The starting design was a 63-residue minibinder against a phosphoglycerate mutase from Alphaproteobacteria.

Target sequence: MSPLFSDLPRLPARPFVLIRHGETTANRDQIIAGRLEVELTEAGRDQARALAQLVWPQPLALFTSPMRRARETATLAFPAQPATSHPGLKERDWGIYEGRPLPELPPRNATPEGGEGWREMIQRVHAALTACLIEARSNLPVVICHSGVIRATRLLTGQPSVGSRAPNARPLHYRPAHGPTGNTFEETLNEL

Starting design: SEEEEFDEFEEISKEDMRIYLEVRRALLAGDDEALARLAGDPRYRRIVALVISEMREDFDFAQ

Predicted structure:
Amino acid sequence: MSPLFSDLPRLPARPFVLIRHGETTANRDQIIAGRLEVELTEAGRDQARALAQLVWPQPLALFTSPMRRARETATLAFPAQPATSHPGLKERDWGIYEGRPLPELPPRNATPEGGEGWREMIQRVHAALTACLIEARSNLPVVICHSGVIRATRLLTGQPSVGSRAPNARPLHYRPAHGPTGNTFEETLNEL
Amino acid sequence: SEEEEFDEFEEISKEDMRIYLEVRRALLAGDDEALARLAGDPRYRRIVALVISEMREDFDFAQ
Repeated sequence: MSPLFSDLPRLPARPFVLIRHGETTANRDQIIAGRLEVELTEAGRDQARALAQLVWPQPLALFTSPMRRARETATLAFPAQPATSHPGLKERDWGIYEGRPLPELPPRNATPEGGEGWREMIQRVHAALTACLIEARSNLPVVICHSGVIRATRLLTGQPSVGSRAPNARPLHYRPAHGPTGNTFEETLNEL
Repeated sequence: SEEEEFDEFEEISKEDMRIYLEVRRALLAGDDEALARLAGDPRYRRIVALVISEMREDFDFAQ
């Protein structure tokens, strides 16, 4: 019973890019991070530096999750570009499961004790992305964020499912498309 | 068929969450006895299907 959520709210119909932060110690060790602050690995830093070698359309507007792994990825990937932090871009709060092994990850649609429900996450990601896309004006919005944020975005852009976790530090381009719902985007993965 | 899929917005109960984690743990550990018990129970059909679907989406973390 959720007729409003069967018609997910729209994002502004314009191109944008999402990038999951570089590899972290929690990714390497298969630990649930959520809101925990974890470090980039050296491989994660190298992934972020490789983004600096891409030719980006200019001008761009850079936004980040306020979490350290996203901010550090942004600094390494775009060293001369100021970033605007947006709290709504944080990873999902996994509550009491944070710090536990990944096999203990509860289902996406369950609300972890002390954490955040999936509906709640989708709503804040919608609001944060909308703000970023508007604030970018005519510049290409580029958003450094997290796996859960990307999965929420896939629902908001009309993808068939939340899909596999995005690879670390690989740009996902979203371009408006004419789909059956009238508010879909085409998602493409940019290879480094 | 009488099976129902979980809607993306359907809240999963605490009891179903516990079963989910038990099935997921058994799959990752290769615990065939636990899997047979859980997958053989009709009460858990939706949950077992959900675990398989989400693990398929998370395959790169199961290595």

All structures and outcomes described here were computed, and none came from an assay.

The binder's N-terminal loop ran along target N109–T111, with binder F9 resting against target L8, R119 and I122. Helix 1 covered a proline-rich target stretch containing P103, P106 and P107. Around the end of helix 3, binder E54 and E57 formed salt bridges with target R108, and binder D58 with target R151 and R165.

Each trial made swaps in the template, the best design up to that point. Residues belong to the binder unless identified as the target's.

## Trial 1: E8L/E54Y/Q63Y

Against the template, the E8L/E54Y/Q63Y variant tied on predicted affinity and was not kept. Loop position 8 traded its polar bonds to target R108, N109 and W118 for added nonpolar contact with target L4. Y54 replaced a salt bridge with hydrogen bonds to target R108 and N109, while terminal Y63 found no lasting partner. Gains and losses may have cancelled.

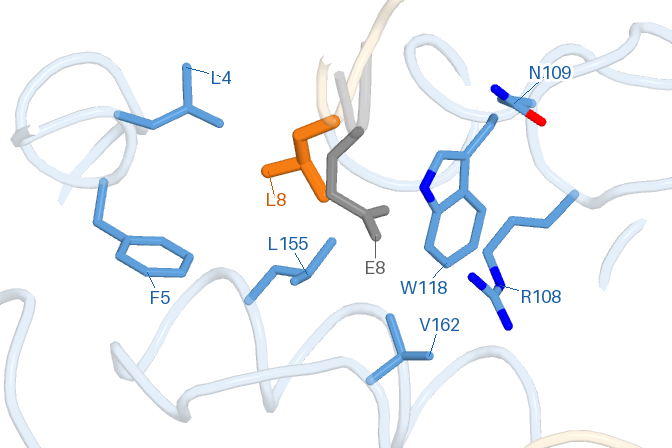
E8L near target L4, R108, W118 and L155, with the old side chain gray, the new one orange and target residues blue. Here and below, any dashes link polar atoms that lie close in one sampled model; the text counts only contacts that most of the models share.

## Trial 2: D7H/E10N

The computed binding call for D7H/E10N was a loss, and the variant could not be placed reliably. Both loop residues had bonded to target N109 through backbone atoms, so the contacts do not explain why removing their acidic side chains mattered.

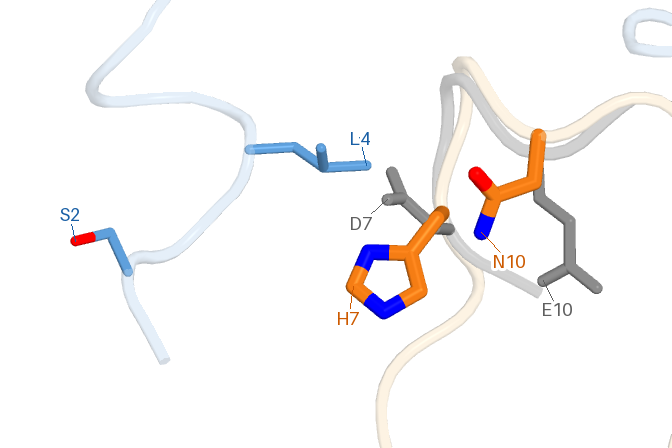
D7H/E10N with target S2 and L4.

## Trial 3: F9A/Y20W

Carrying F9A/Y20W, the modelled complex appeared less stable than the template, and its pose was uncertain. Alanine removed the ring that had met target L8, R119 and I122, while tryptophan enlarged the one lying against target P106 and P107. Either lost nonpolar contact or crowding could have been responsible.

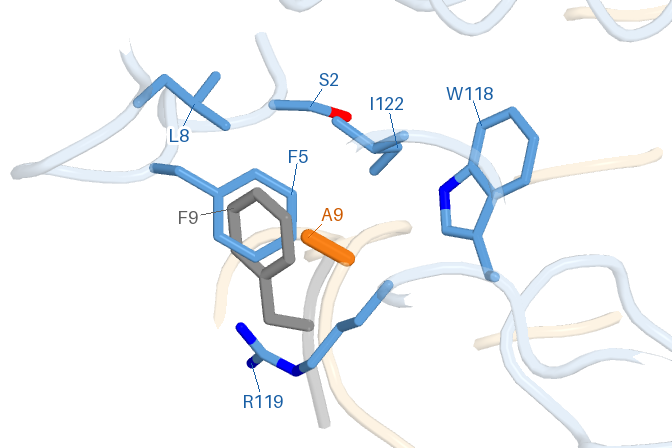
F9A with target F5, L8, W118, R119 and I122.

## Trial 4: E57N/F61D

The E57N/F61D variant won on predicted affinity and became the template. In the C-terminal loop, F61 had simply leaned on target R165. D61 formed salt bridges with target R20 and R165 and a hydrogen bond to target S147, suggesting that this basic site suited a carboxylate better than a ring. N57 gave up the salt bridge to target R108 but retained a backbone bond to target R151. Neither swap was tested alone.

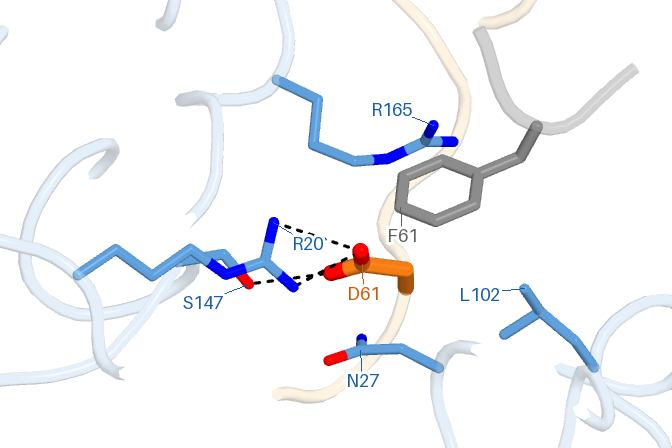
F61D among target R20, L102, S147 and R165, with the old binder laid onto the new pose.

## Trial 5: F6I/Q63N

The predicted binding call for F6I/Q63N was a gain, and both swaps were carried forward. Position 6 only grazed target N109 before and after. Q63 had by now settled into a polar pocket, its side chain bonded to target T24. The shorter N63 kept that hydrogen bond and added others to target H21, N27 and R69. A closer fit there is a plausible, though not isolated, cause.

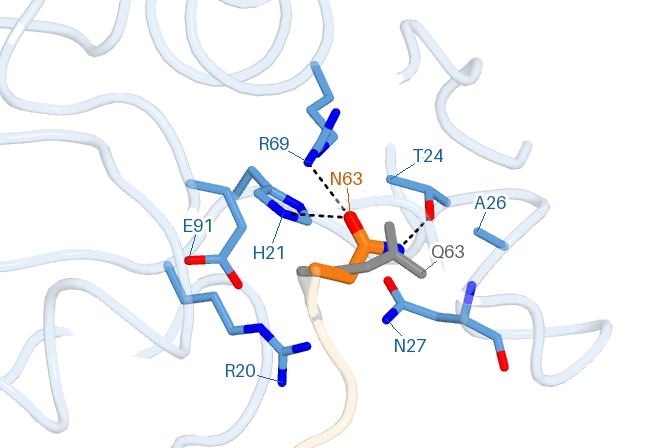
Q63N with target H21, T24, N27 and R69.

## Trial 6: D7P/E11N/M17W

With D7P/E11N/M17W, the modelled complex appeared far less stable than the template. On helix 1, W17 extended methionine's contacts to target Y97 and P107. In the loop, however, P7 lost the backbone bond to target N109, and N11 lost glutamate's hydrogen bonds to target T111. A loosened loop may have outweighed the broader helix contact.

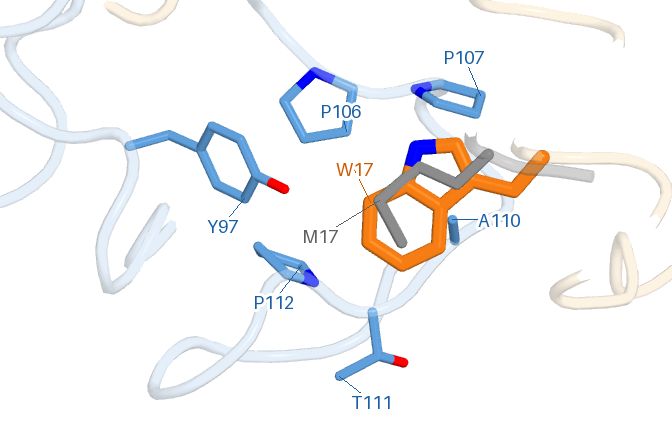
M17W with target Y97, P106, P107 and A110.

## Trial 7: E11N/I12V/M17W

Against the template, E11N/I12V/M17W lost heavily on predicted affinity, and no dependable pose emerged. The original residues had gripped the target between P106 and T111. E11N and M17W were both shared with the preceding loss, so either remained a possible cause.

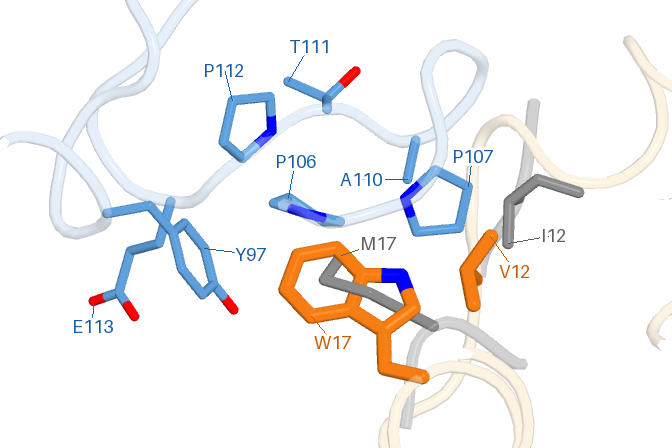
M17W and I12V with target Y97, P107, A110 and T111.

## Trial 8: M17W/D58G

The computed binding call for M17W/D58G was a loss. W17 again reached target Y97 and P107, but binder I12 slipped from target A110. Just past helix 3, glycine removed aspartate's hydrogen bond to the backbone of target R165. The drop was milder than when M17W accompanied E11N, pointing toward a cost at position 11.

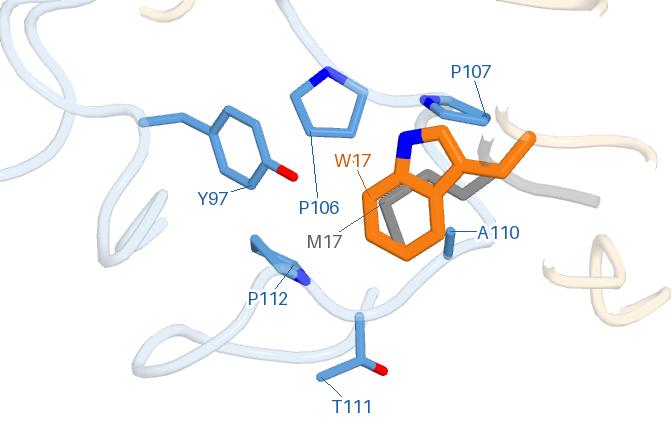
M17W beside target Y97, P106, P107 and A110.

## Trial 9: E8W/A62S

Carrying E8W/A62S, the predicted complex appeared much less stable than the template and had no well-defined arrangement. Tryptophan could not reproduce the salt bridge from E8 to target R108. Serine put a hydroxyl where the A62 methyl had nestled among target I32, W94 and L105, a nonpolar site likely to disfavor it. Either swap could explain the result.

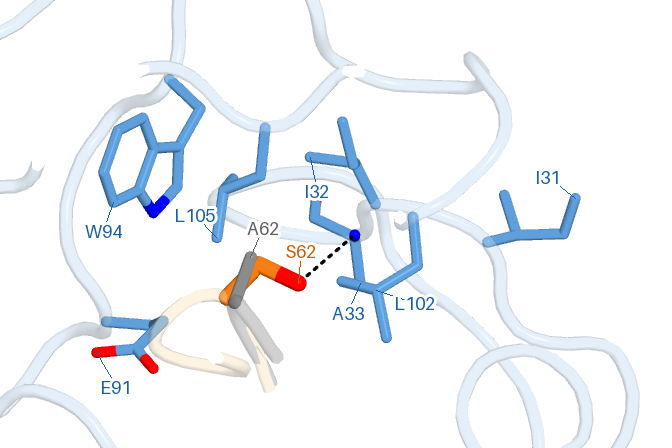
A62S with target I32, A33, W94 and L105.

## Trial 10: D7P/E11N/D58G

The D7P/E11N/D58G variant fell far below the template in predicted affinity. The swapped positions lost their hydrogen bonds to target N109, T111 and R165, respectively. The unchanged E8 also let go of target R108 and W118, suggesting a wider disturbance of the N-terminal loop.

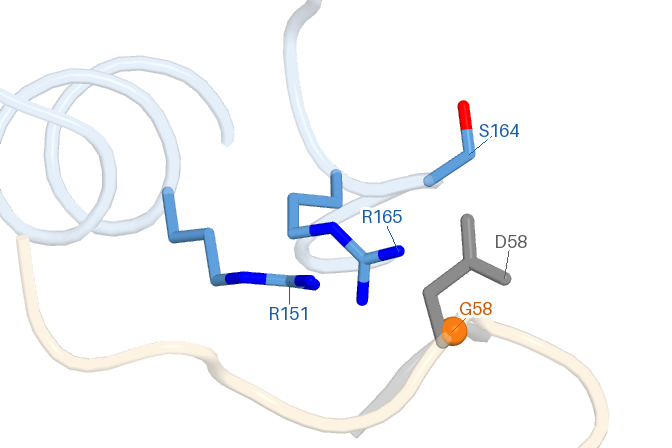
D58G with target R151, S164 and R165.

## Trial 11: S53H/D58G

The computed binding call for S53H/D58G was essentially no change, so the template stayed. Position 53 on helix 3 had no persistent target contact with either side chain. G58 lost its hold on target R165, while binder D60 moved against target R151. The D58 side chain therefore seemed dispensable here.

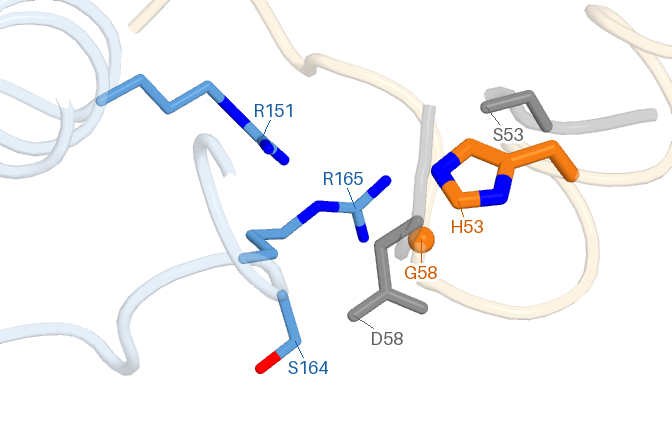
D58G and S53H with target R151, S164 and R165.

## Trial 12: M17W/F59D

With M17W/F59D, the modelled complex appeared far less stable than the template, and the binder's placement was unresolved. M17 had touched target P106 and A110, and F59 had made a backbone bond to target R165. Another acid in the aspartate-rich tail may have altered its shape, but the contacts do not establish a cause.

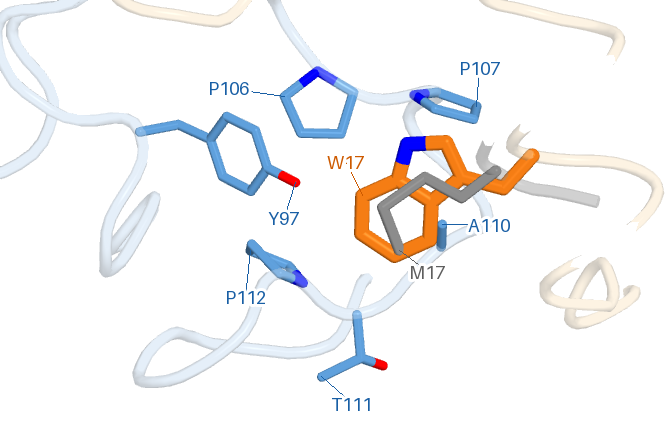
M17W near target Y97, P106, P107 and A110.

## Trial 13: I12L/R24Y/E54L

Against the template, I12L/R24Y/E54L lost by a wide margin on predicted affinity. L12 preserved isoleucine's contacts, and position 54 had been only marginally engaged. On helix 1, Y24 still touched target P103 but lacked arginine's hydrogen bonds to the backbone of target L102 and L105. Their loss may have mattered, although binder N57 also parted from target R151 and G163.

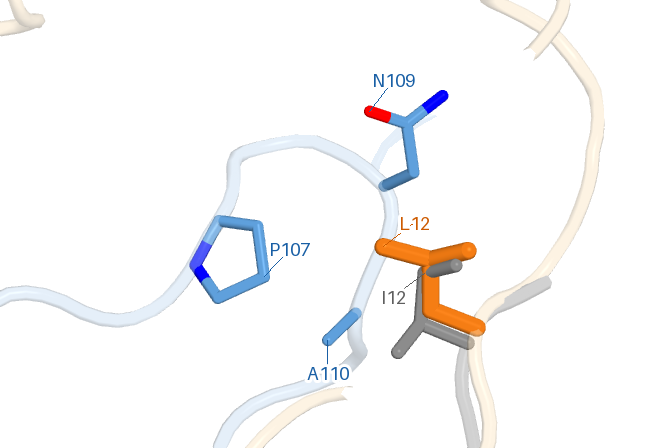
I12L with target P107, N109 and A110.

## Trial 14: M17W/E54D/D58G

The predicted binding call for M17W/E54D/D58G was a gain, making this the new template. W17 spread across target Y97, P106, P107, A110 and T111, and G58 kept a backbone bond to target R151. Because M17W/D58G had lost on the same template in trial 8, the difference lay with E54D. The shorter acid formed a salt bridge with target R108, which E54 had only brushed, probably reflecting better placement of the charge.

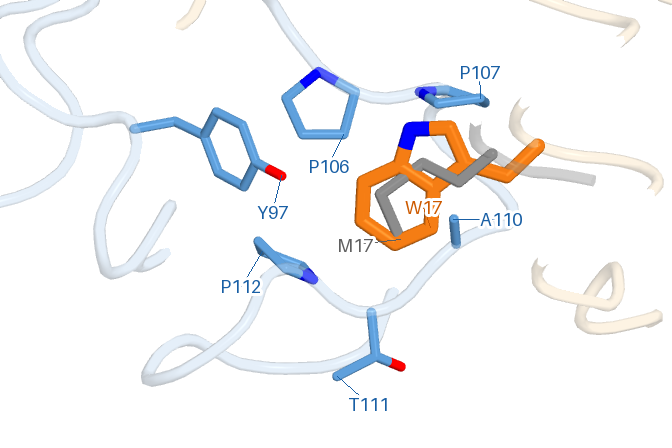
M17W with target Y97, P106, P107, A110 and T111.

## Trial 15: F9D/E11N/I12V

Carrying F9D/E11N/I12V, the modelled complex appeared much less stable than the template. D9 gained a salt bridge with target R119 but left target L8 and I122. N11 again lost the bonds to target T111, and V12 shifted from target P107 to A110. The new charge pair apparently could not offset the loop's losses.

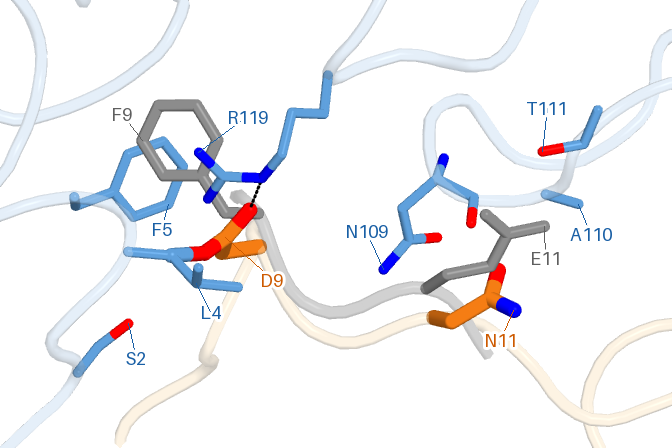
F9D and E11N with target L4, F5, T111 and R119.

## Trial 16: E10K/Y20M/R24L

The E10K/Y20M/R24L variant lost heavily on predicted affinity and could not be positioned with confidence. It reversed a loop charge, removed the ring lying against target P107, and eliminated the arginine bonded to the backbone of target P103 and L105. The result again fit a role for R24 without isolating it.

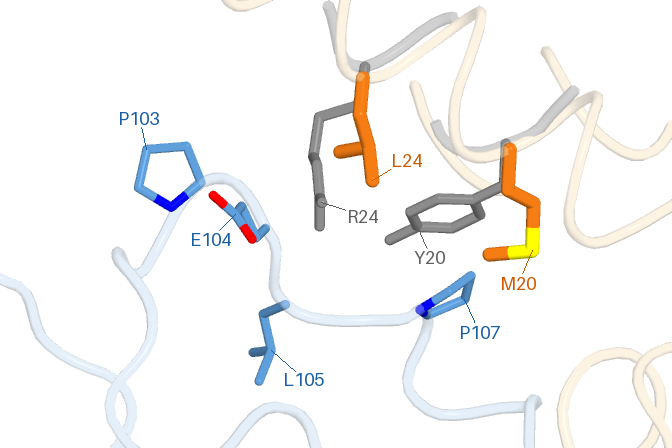
R24L and Y20M beside target P103, E104, L105 and P107, with the variant laid onto the earlier design's pose.

## Trial 17: I6T/I12N/N57Y

The computed binding call for I6T/I12N/N57Y was a large loss, with no trustworthy pose. I6 had been peripheral, whereas I12 had lain against target P107 and N109, and N57 against target G163. Polarity at position 12 or bulk at position 57 may have been poorly tolerated.

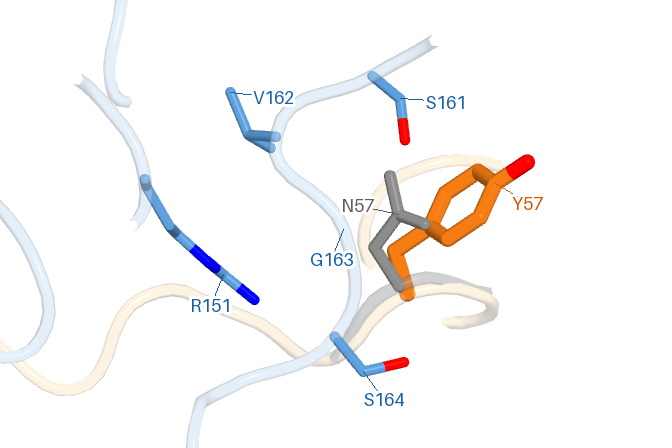
N57Y with target R151, V162, G163 and S164.

## Trial 18: D7P/I12V/W17T

With D7P/I12V/W17T, the modelled complex appeared more stable than the template, and the swaps were kept. P7 and V12 retained their backbone bonds to target N109, and V12 added contact with target A110. T17 touched only target P106 and P107, while binder E8 and F9 both gained contact with target W118. Smaller side chains may have let the loop seat more closely. D7P and I12V had previously appeared only alongside E11N, strengthening the inference that E11N drove those losses.

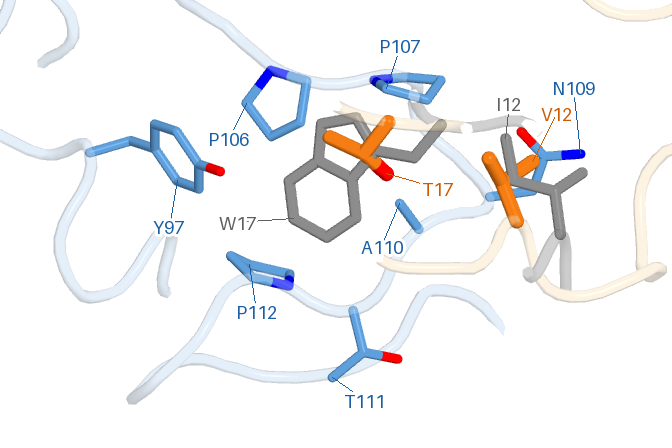
W17T and I12V with target Y97, P106, P107, N109 and A110.

## The final design and the target's preferences

The trial 18 variant was the best overall, with a confidently modelled interface and far better predicted binding than the start. It carried F6I/D7P/I12V/M17T/E54D/E57N/D58G/F61D/Q63N.

Final design: SEEEEIPEFEEVSKEDTRIYLEVRRALLAGDDEALARLAGDPRYRRIVALVISDMRNGFDDAN

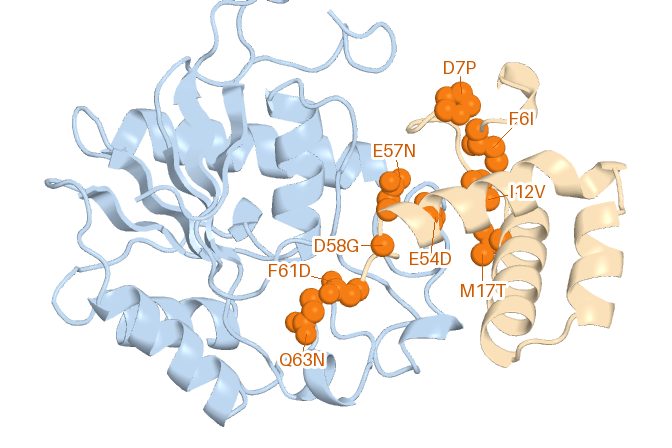
The whole final complex, with the target pale blue, the binder pale orange and side chains that differ from the start as orange spheres.

In the N-terminal loop, the predictions favored an aromatic F9 in the hydrophobic patch around target L8, W118 and I122, glutamate at 11 to reach target T111, and valine or isoleucine at 12 against target P107. E8 linked target R108 and W118, although leucine was tolerated there in one combination. On helix 1, they favored Y20 against the target prolines and R24 donating hydrogen bonds to the adjacent target backbone. Position 17 did not need bulk.

Toward the C-terminus, they favored acids facing target arginines: D60 at R108 and R151, and D61 at R20 and R165. A small nonpolar A62 and a compact polar N63 filled the neighboring pocket. Aspartate at 54 helped when introduced, although its salt bridge was absent from the final interface.

The predictions argued most consistently against E11N. Variants that removed the F9 ring, replaced E10, Y20 or R24, made positions 12, 59 or 62 polar, or put large rings at 8 or 57 also fared poorly. Because swaps were always combined, these position-by-position preferences remain inferences.